Side-chain changes in a minibinder against Protein yippee-like

The target is Protein yippee-like, a eukaryotic protein, and the sequence used here may cover just one domain of it.

Target sequence: PTTMTRGPRSSSYLPRSHRTYSCVHCRAHLARHEELISKSFQGSHGRAYLFNSVVNVGCGPAEQRLLLTGLHSVADIFCESCKTTLGWKYEQAFESSQKYKEGKFIIEMSHMVKENGWD

Its binding site is built mostly from strands and loops, with a small helical contribution. The binder is a 73-residue minibinder that meets this site with two helices.

Starting binder sequence: SPSEEVKKQIKETLDKFDYFESLYLNTKKKLRKAKKNKKSKKIIKKLEKKLEILRIIFQVLAEILNALKKKLQ

Predicted starting complex, target first:
Amino acid sequence: PTTMTRGPRSSSYLPRSHRTYSCVHCRAHLARHEELISKSFQGSHGRAYLFNSVVNVGCGPAEQRLLLTGLHSVADIFCESCKTTLGWKYEQAFESSQKYKEGKFIIEMSHMVKENGWD
Amino acid sequence: SPSEEVKKQIKETLDKFDYFESLYLNTKKKLRKAKKNKKSKKIIKKLEKKLEILRIIFQVLAEILNALKKKLQ
């Protein structure tokens, strides 16, 4: 039997679990919506989102910052593809109450666009 | 239930900690840049006042969180 010709994918499959965020500048994929932990953060120019994991993101050097909740080590992050600044990564949080942020990524909303699967 | 309402209020308070902590981080960054770039005394004092206000907000949030946690005990 002949192999079935592959047509365009049905639009009913596109919005499933693949709502994503992409770099506003170069459209590189940055994060899946299901990796979003919190919308409660503030960036330099508006709201920022905390993600469990991201892709296509490079990190600058980690630097220690004394915050009101204790000592943290943070690194600026940037889009690996176009080098635009995105936010920061919490490299270390030394107080036990703050460990939930350790290894997690903040991306500022002004640096992202929603791309797939959004209503 | 009263217990679930208190848990909701705790979550809302923790979200405010995240908001104001990240605002503090960015305000400190702005202050460092303002001093490096030798911005006016007025700009620097405004940023320093903002950091002071954020410290007070954190103290209030800590008190609120402690009171809410006691309600669950």

On the target, the site includes strand residues F41, Q42, G43, R65, L66, V74, D76 and W88, loop residues S40, S44, L67, L68 and T69, and helical residues Y100 and K101. The binder's first helix makes most of the contacts, while R55 and F58 on its second helix reach the loop around the target's L68. All structures and binding effects described here are computed predictions, and none has been measured. Each step is compared with the current lead, the best design so far, which at first is the starting sequence.

Step 1 combines the binder mutations E21D and Y24E, and predicted binding is greatly diminished. In the lead, E21 rests against the target's L67 and T69, hydrogen-bonds to T69 and forms a salt bridge with K101, while Y24 covers the target's L67 and L68. The variant cannot be placed reliably on the target, so its contacts are unknown. A charge beside two leucines is plausibly costly, but this step cannot separate the two mutations.

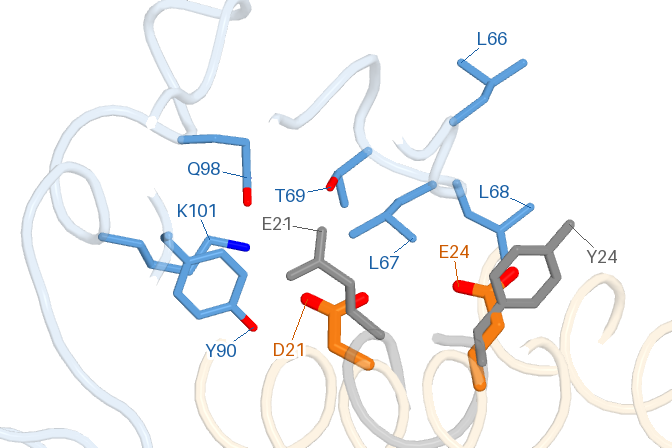
E21D and Y24E overlaid on the earlier pose near target L67, L68, T69 and K101, with old side chains gray, new ones orange and target residues blue. Here and below, any dashes link polar atoms that lie close in one sampled model; the text follows the consensus of the predictions, so the two can differ.

In step 2, the predicted consequence of S22N with R32Y is much weaker binding. The binder's small S22 fits against the target's F41, Q42 and W88 and hydrogen-bonds to the Q42 backbone. Its R32 lies against the target's R65, despite their like charges. Again no dependable pose emerges. Asparagine may crowd the space that serine occupies, though the tyrosine could also be responsible.

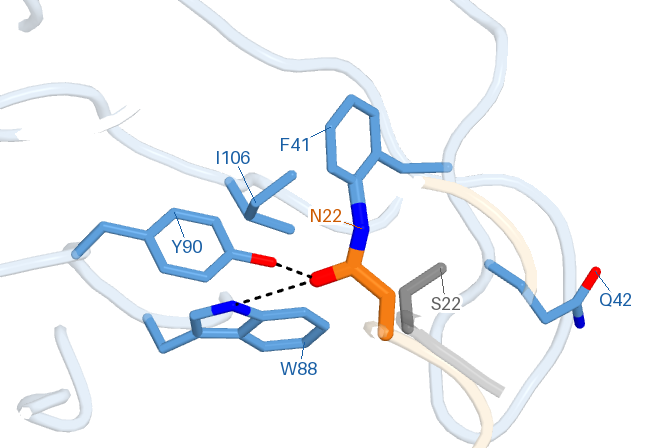
S22N beside target F41, Q42 and W88.

Step 3 tries E21N alone, and with it the binder's hold is expected to loosen sharply. Asparagine is shorter than glutamate and uncharged, so it cannot form the salt bridge to the target's K101. That suggests the negative charge matters here, although the modelled complex is too uncertain to show what replaces the old contacts.

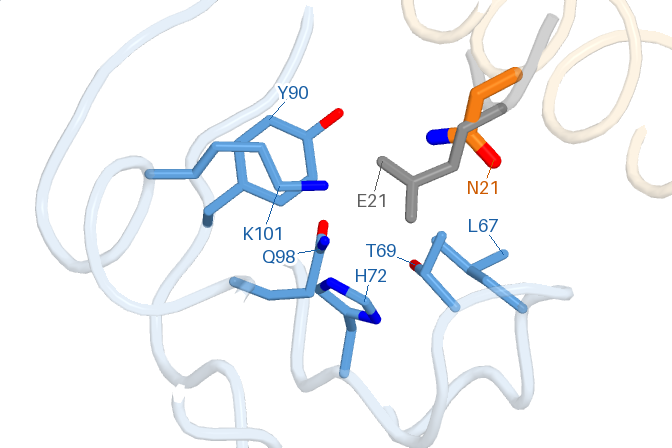
E21N overlaid on the earlier pose near target L67, T69 and K101.

Step 4 pairs D15S with L25M, which seems to hurt predicted binding. Serine only grazes the target's S40, where aspartate sits against it. Methionine keeps leucine's contacts with the target's L67 and W88 but trades R65 for V74, and the binder's Y24 loses touch with L67. Either change in packing could account for the decline.

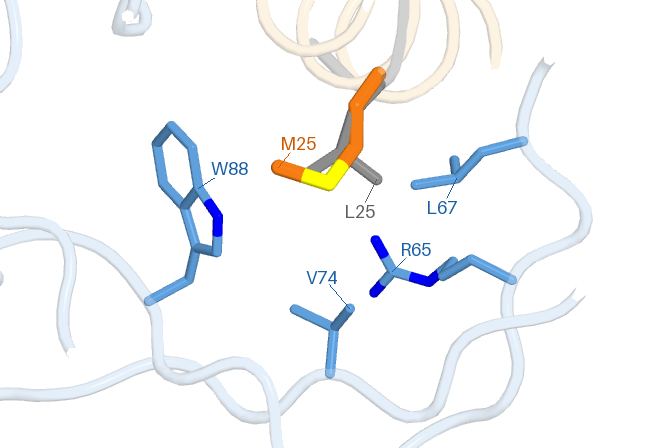
L25M among target R65, L67, V74 and W88.

Should the binder carry N26V, as in step 5, its predicted affinity rises greatly, and this variant becomes the current lead. Asparagine hydrogen-bonds to the target's S44 and Q42 backbone while touching G43 and W88. Valine gives up those bonds and nestles against G43, S44 and W88. Elsewhere, the binder's Y19 loses a hydrogen bond to target Q42, and its L25 loses contact with target R65. A likely explanation is that a nonpolar group suits the tryptophan's surface better: burying an amide means stripping away its water, a cost that hydrogen bonds do not always repay.

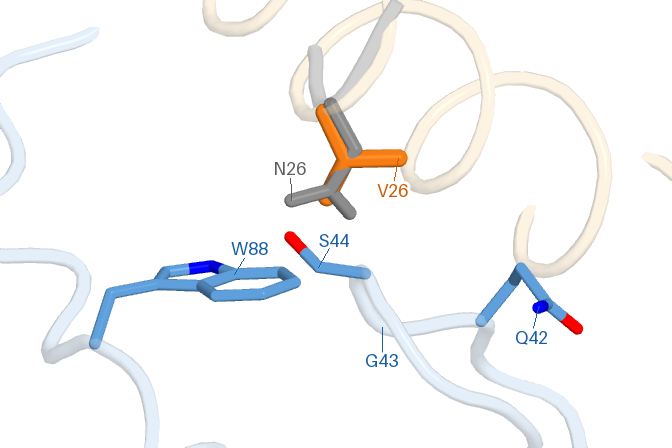
N26V beside target Q42, G43, S44 and W88.

Step 6 introduces D18Q and K29S, and modelled binding is diminished. Glutamine retains aspartate's contact with the target's F41 and its hydrogen bond to Y100, adding a bond to S38 and contact with S40. Serine, however, loses lysine's salt bridge to the target's D76 and finds no lasting partner. The added contacts do not make the pair favorable, but either mutation could carry the cost.

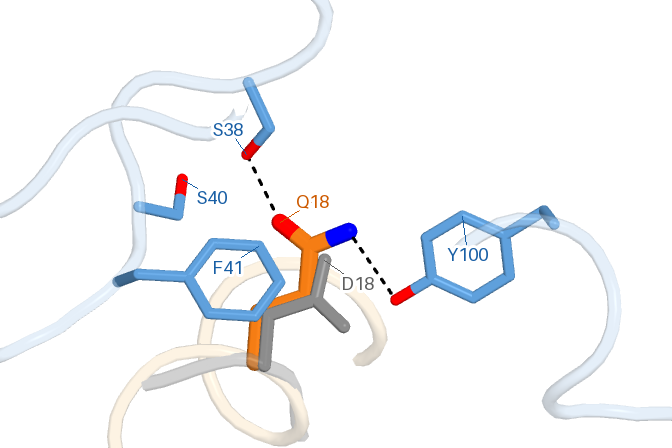
D18Q with target S38, S40, F41 and Y100.

In step 7, Y24M results in much weaker predicted binding. Tyrosine spans the target's L67 and L68, whereas methionine reaches only L68. A new hydrogen bond from the binder's E21 to the target's Y90 does not compensate. The broad ring probably covers this pair of leucines in a way that a narrow, flexible chain cannot.

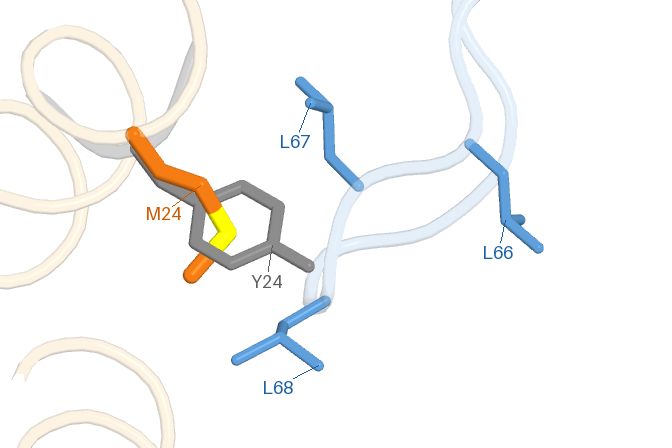
Y24M next to target L66, L67 and L68.

With D15L present in step 8, the binder's modelled hold loosens greatly. Both side chains lie against the target's S40, so the contacts do not explain the loss. One possibility is that this polar spot favors a charged, well-hydrated group over a greasy one.

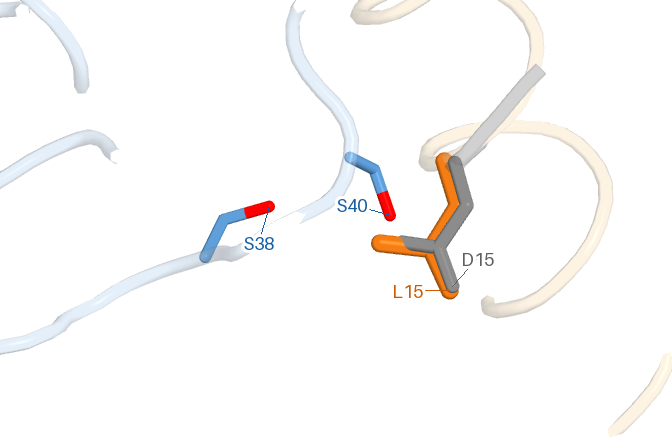
D15L near target S38 and S40.

Step 9 tests Y19F, which seems not to matter for predicted binding, and the lead stays as it is. Either ring leans on the target's Q42, and the hydrogen bond to the target's S40 survives because it joins the two backbones. The tyrosine hydroxyl appears dispensable.

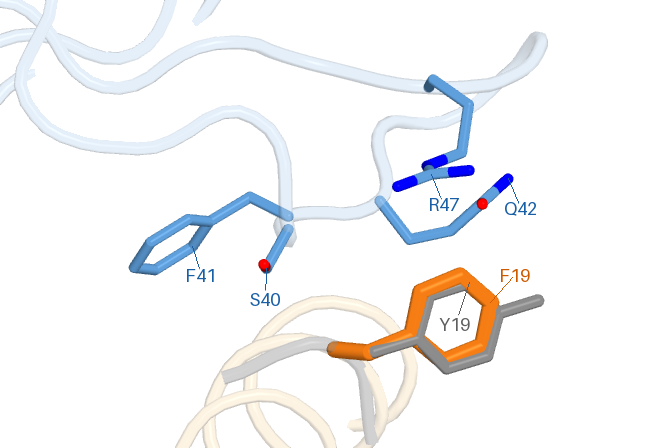
Y19F with target S40, F41, Q42 and R47.

When the binder carries E21D in step 10, its computed affinity rises, making this the current lead. Aspartate keeps glutamate's contacts with the target's L67 and T69, the hydrogen bonds to T69 and its backbone, and the salt bridge to K101. It adds a bond to the target's L68 backbone, and the binder's L25 gains contact with target V74. The shorter chain seems to seat the same charge more snugly against the loop. This points toward Y24E as the problem in step 1, although that variant also lacks V26.

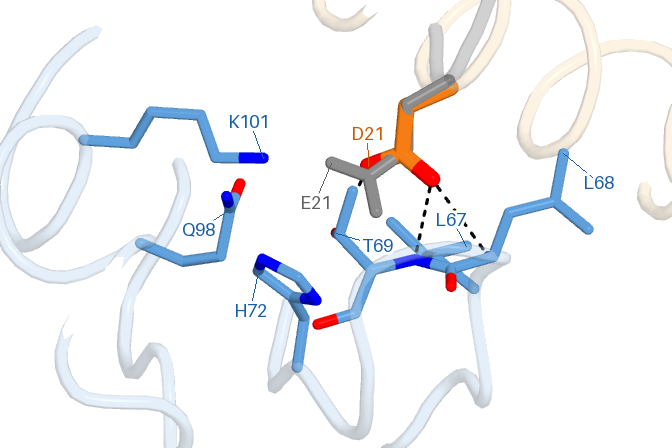
E21D beside target L67, L68, T69 and K101.

Step 11 makes the R55K mutant, and predicted binding is preserved. Both residues reach from the binder's second helix to the target's L68, presumably through the hydrocarbon stretch that arginine and lysine share. The lead keeps R55.

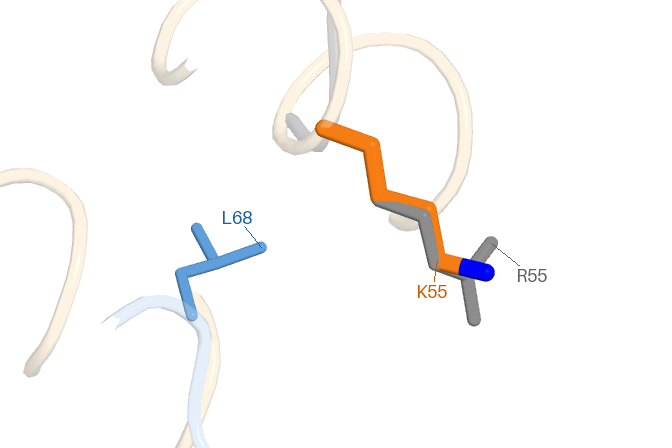
R55K next to target L68.

Step 12 applies Y19F to the lead that now contains D21, with little consequence for predicted binding. Here tyrosine also touches the target's R47. Phenylalanine drops that contact while keeping those with target Q42 and the S40 backbone, so R47 probably contributes little. The mutation is not carried forward.

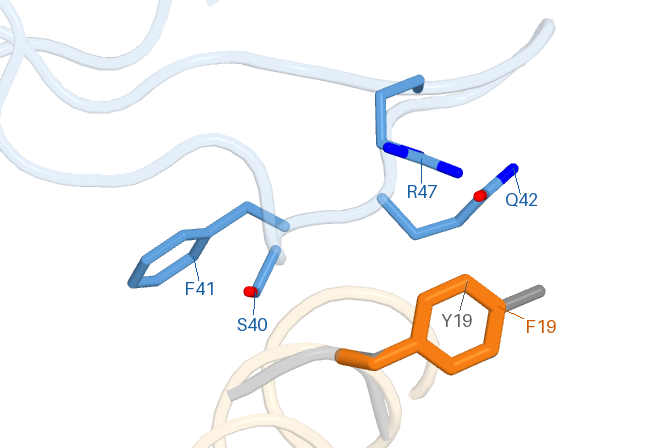
Y19F near target S40, Q42 and R47.

Provided F17I and K28Q are both present, as in step 13, the binder's hold is predicted to tighten, and both join the current lead. Phenylalanine has no persistent target contact, and isoleucine just brushes the target's T69. Glutamine keeps lysine's hydrogen bond to the target's L66 backbone, while the binder's L25 shifts from target V74 back to R65. Removing a positive charge near R65 may ease repulsion, but neither mutation is tested alone, so the gain belongs to the pair.

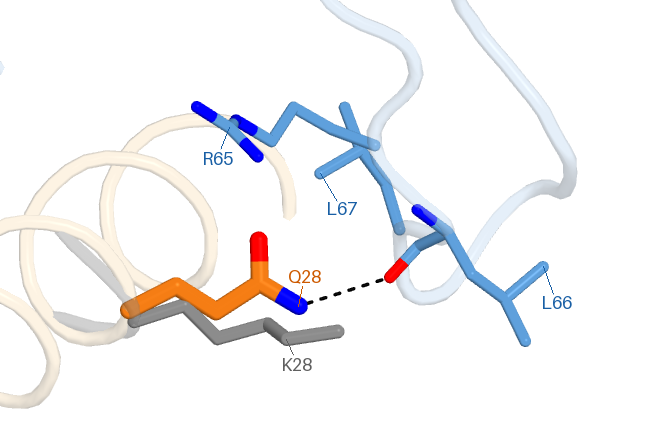
K28Q alongside target R65, L66 and L67.

Step 14 combines Y19S and R32W, which together appear to make little difference to modelled binding and are not kept. Serine preserves the backbone bond to the target's S40 but loses contact with Q42. Tryptophan removes both the like-charge pairing and the contact with the target's R65, and settles on nothing else. Both positions may be tolerant, or a loss and a gain may cancel.

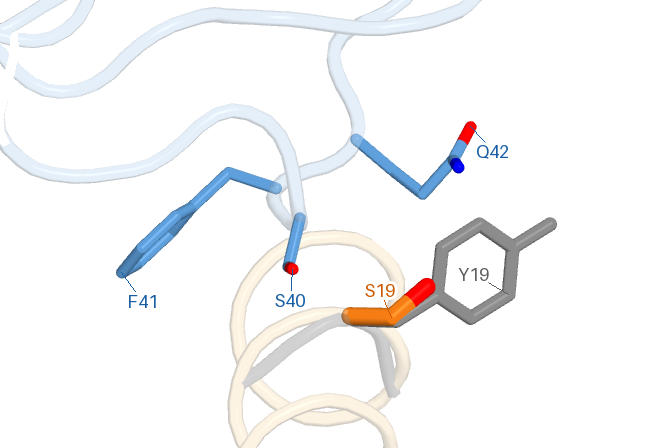
Y19S with target S40, F41 and Q42.

Should the current lead carry Y19F, as in step 15, its predicted affinity holds steady. Phenylalanine keeps the contacts with the target's S40 and Q42 and this time adds R47. That contact thus comes and goes without evident effect, and tyrosine stays.

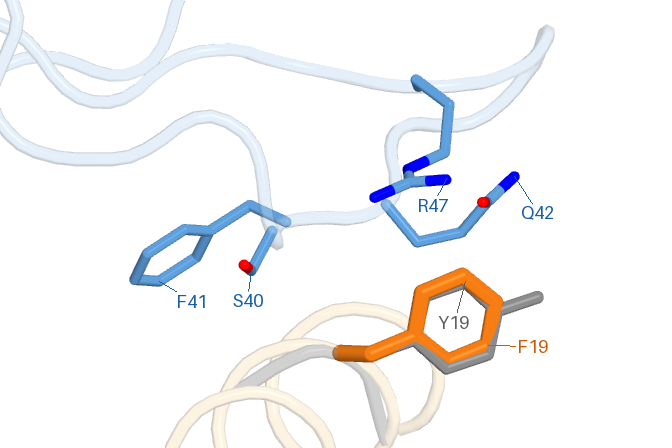
Y19F beside target S40, F41, Q42 and R47.

Step 16 makes V26M, and computed binding is maintained, leaving valine in the lead. Methionine covers the same target residues, G43, S44 and W88, consistent with a preference for nonpolar side chains of more than one shape. The salt bridge from the binder's K29 to the target's D76 disappears, a reason for caution in blaming step 6 on that bridge alone.

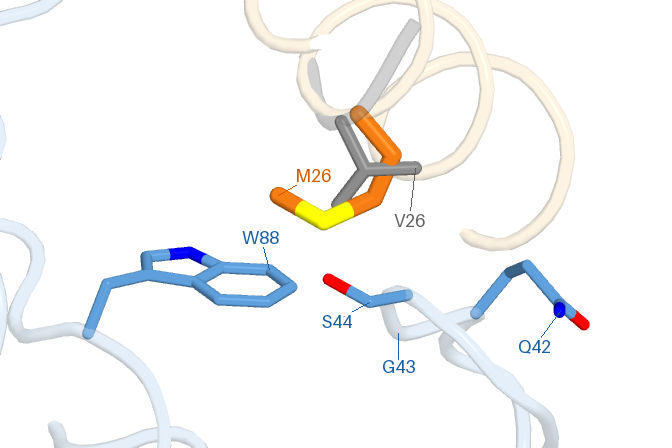
V26M near target G43, S44 and W88.

In step 17, L23N leaves predicted binding about the same and is not adopted. Asparagine lies against the target's Q42 as leucine does, and the binder's Y19 regains its hydrogen bond to that residue. Glutamine offers both hydrocarbon and amide surfaces, which may be why either neighbor serves.

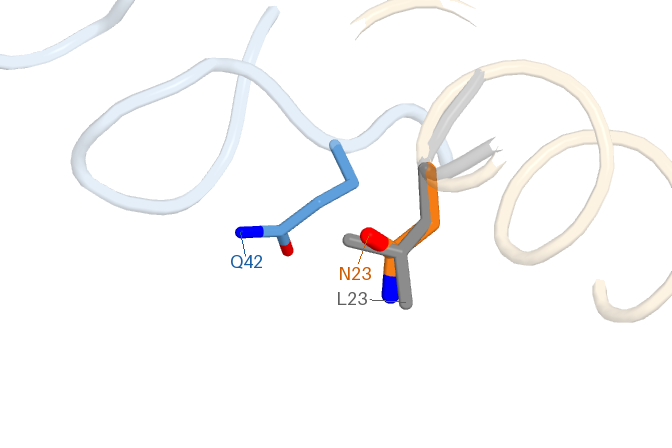
L23N next to target Q42.

With D18N in step 18, the binder's grip is expected to hold, and the lead is unchanged. Asparagine keeps the contact with the target's F41 and the hydrogen bond to Y100, while the binder's D15 gains a bond to target S40. Position 18 appears to do its job without a negative charge.

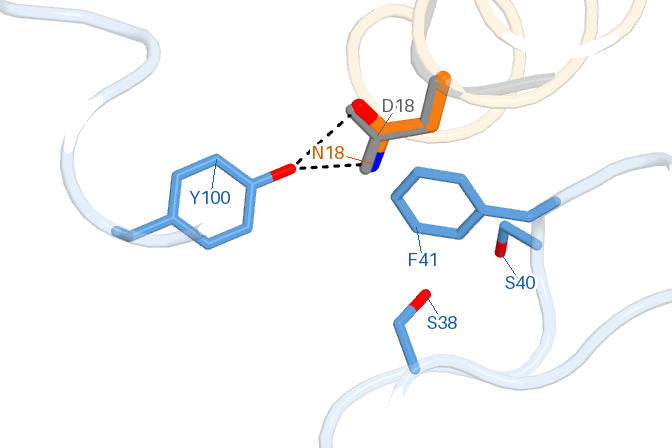
D18N among target S38, S40, F41 and Y100.

The best design overall is the lead from step 13, carrying F17I, E21D, N26V and K28Q. It is predicted to bind far better than the starting sequence, and its interface is modelled with confidence.

Final binder sequence: SPSEEVKKQIKETLDKIDYFDSLYLVTQKKLRKAKKNKKSKKIIKKLEKKLEILRIIFQVLAEILNALKKKLQ

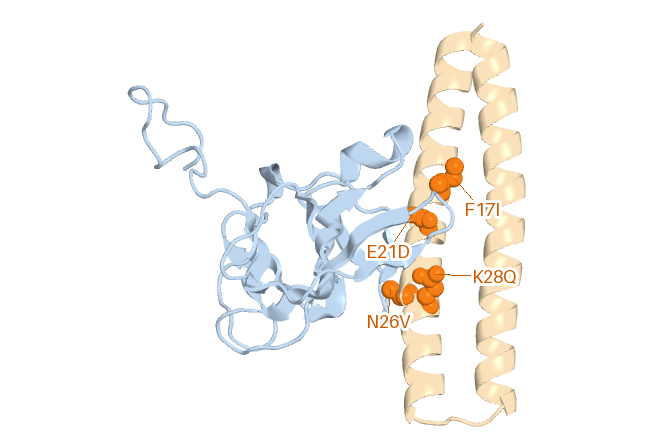
The whole final complex, with the target pale blue, the binder pale orange and the side chains that differ from the start as orange spheres.

The predictions favor a binder whose first helix engages both the target's L67 to T69 loop and the surface around W88. At binder position 21 they favor an acid, preferably aspartate, that can bond to the loop backbone and pair with target K101. Position 24 does best with tyrosine across the target's two leucines, and position 26 with a nonpolar residue such as valine or methionine against target W88. Aspartate is the best residue tried at position 15. Paired mutations give less direct support to a small serine at 22, leucine at 25, and isoleucine at 17 together with glutamine at 28.

Binder positions 19, 23 and 55 tolerate the substitutions tried, and position 18 accepts aspartate or asparagine as a partner for target Y100. The binder's F58 also contacts the loop, but its importance is untested. The changes to avoid, according to the predictions, are a neutral amide at 21, loss of the ring at 24, a polar amide at 26 and leucine at 15, along with the pairs S22N with R32Y, D15S with L25M, and D18Q with K29S.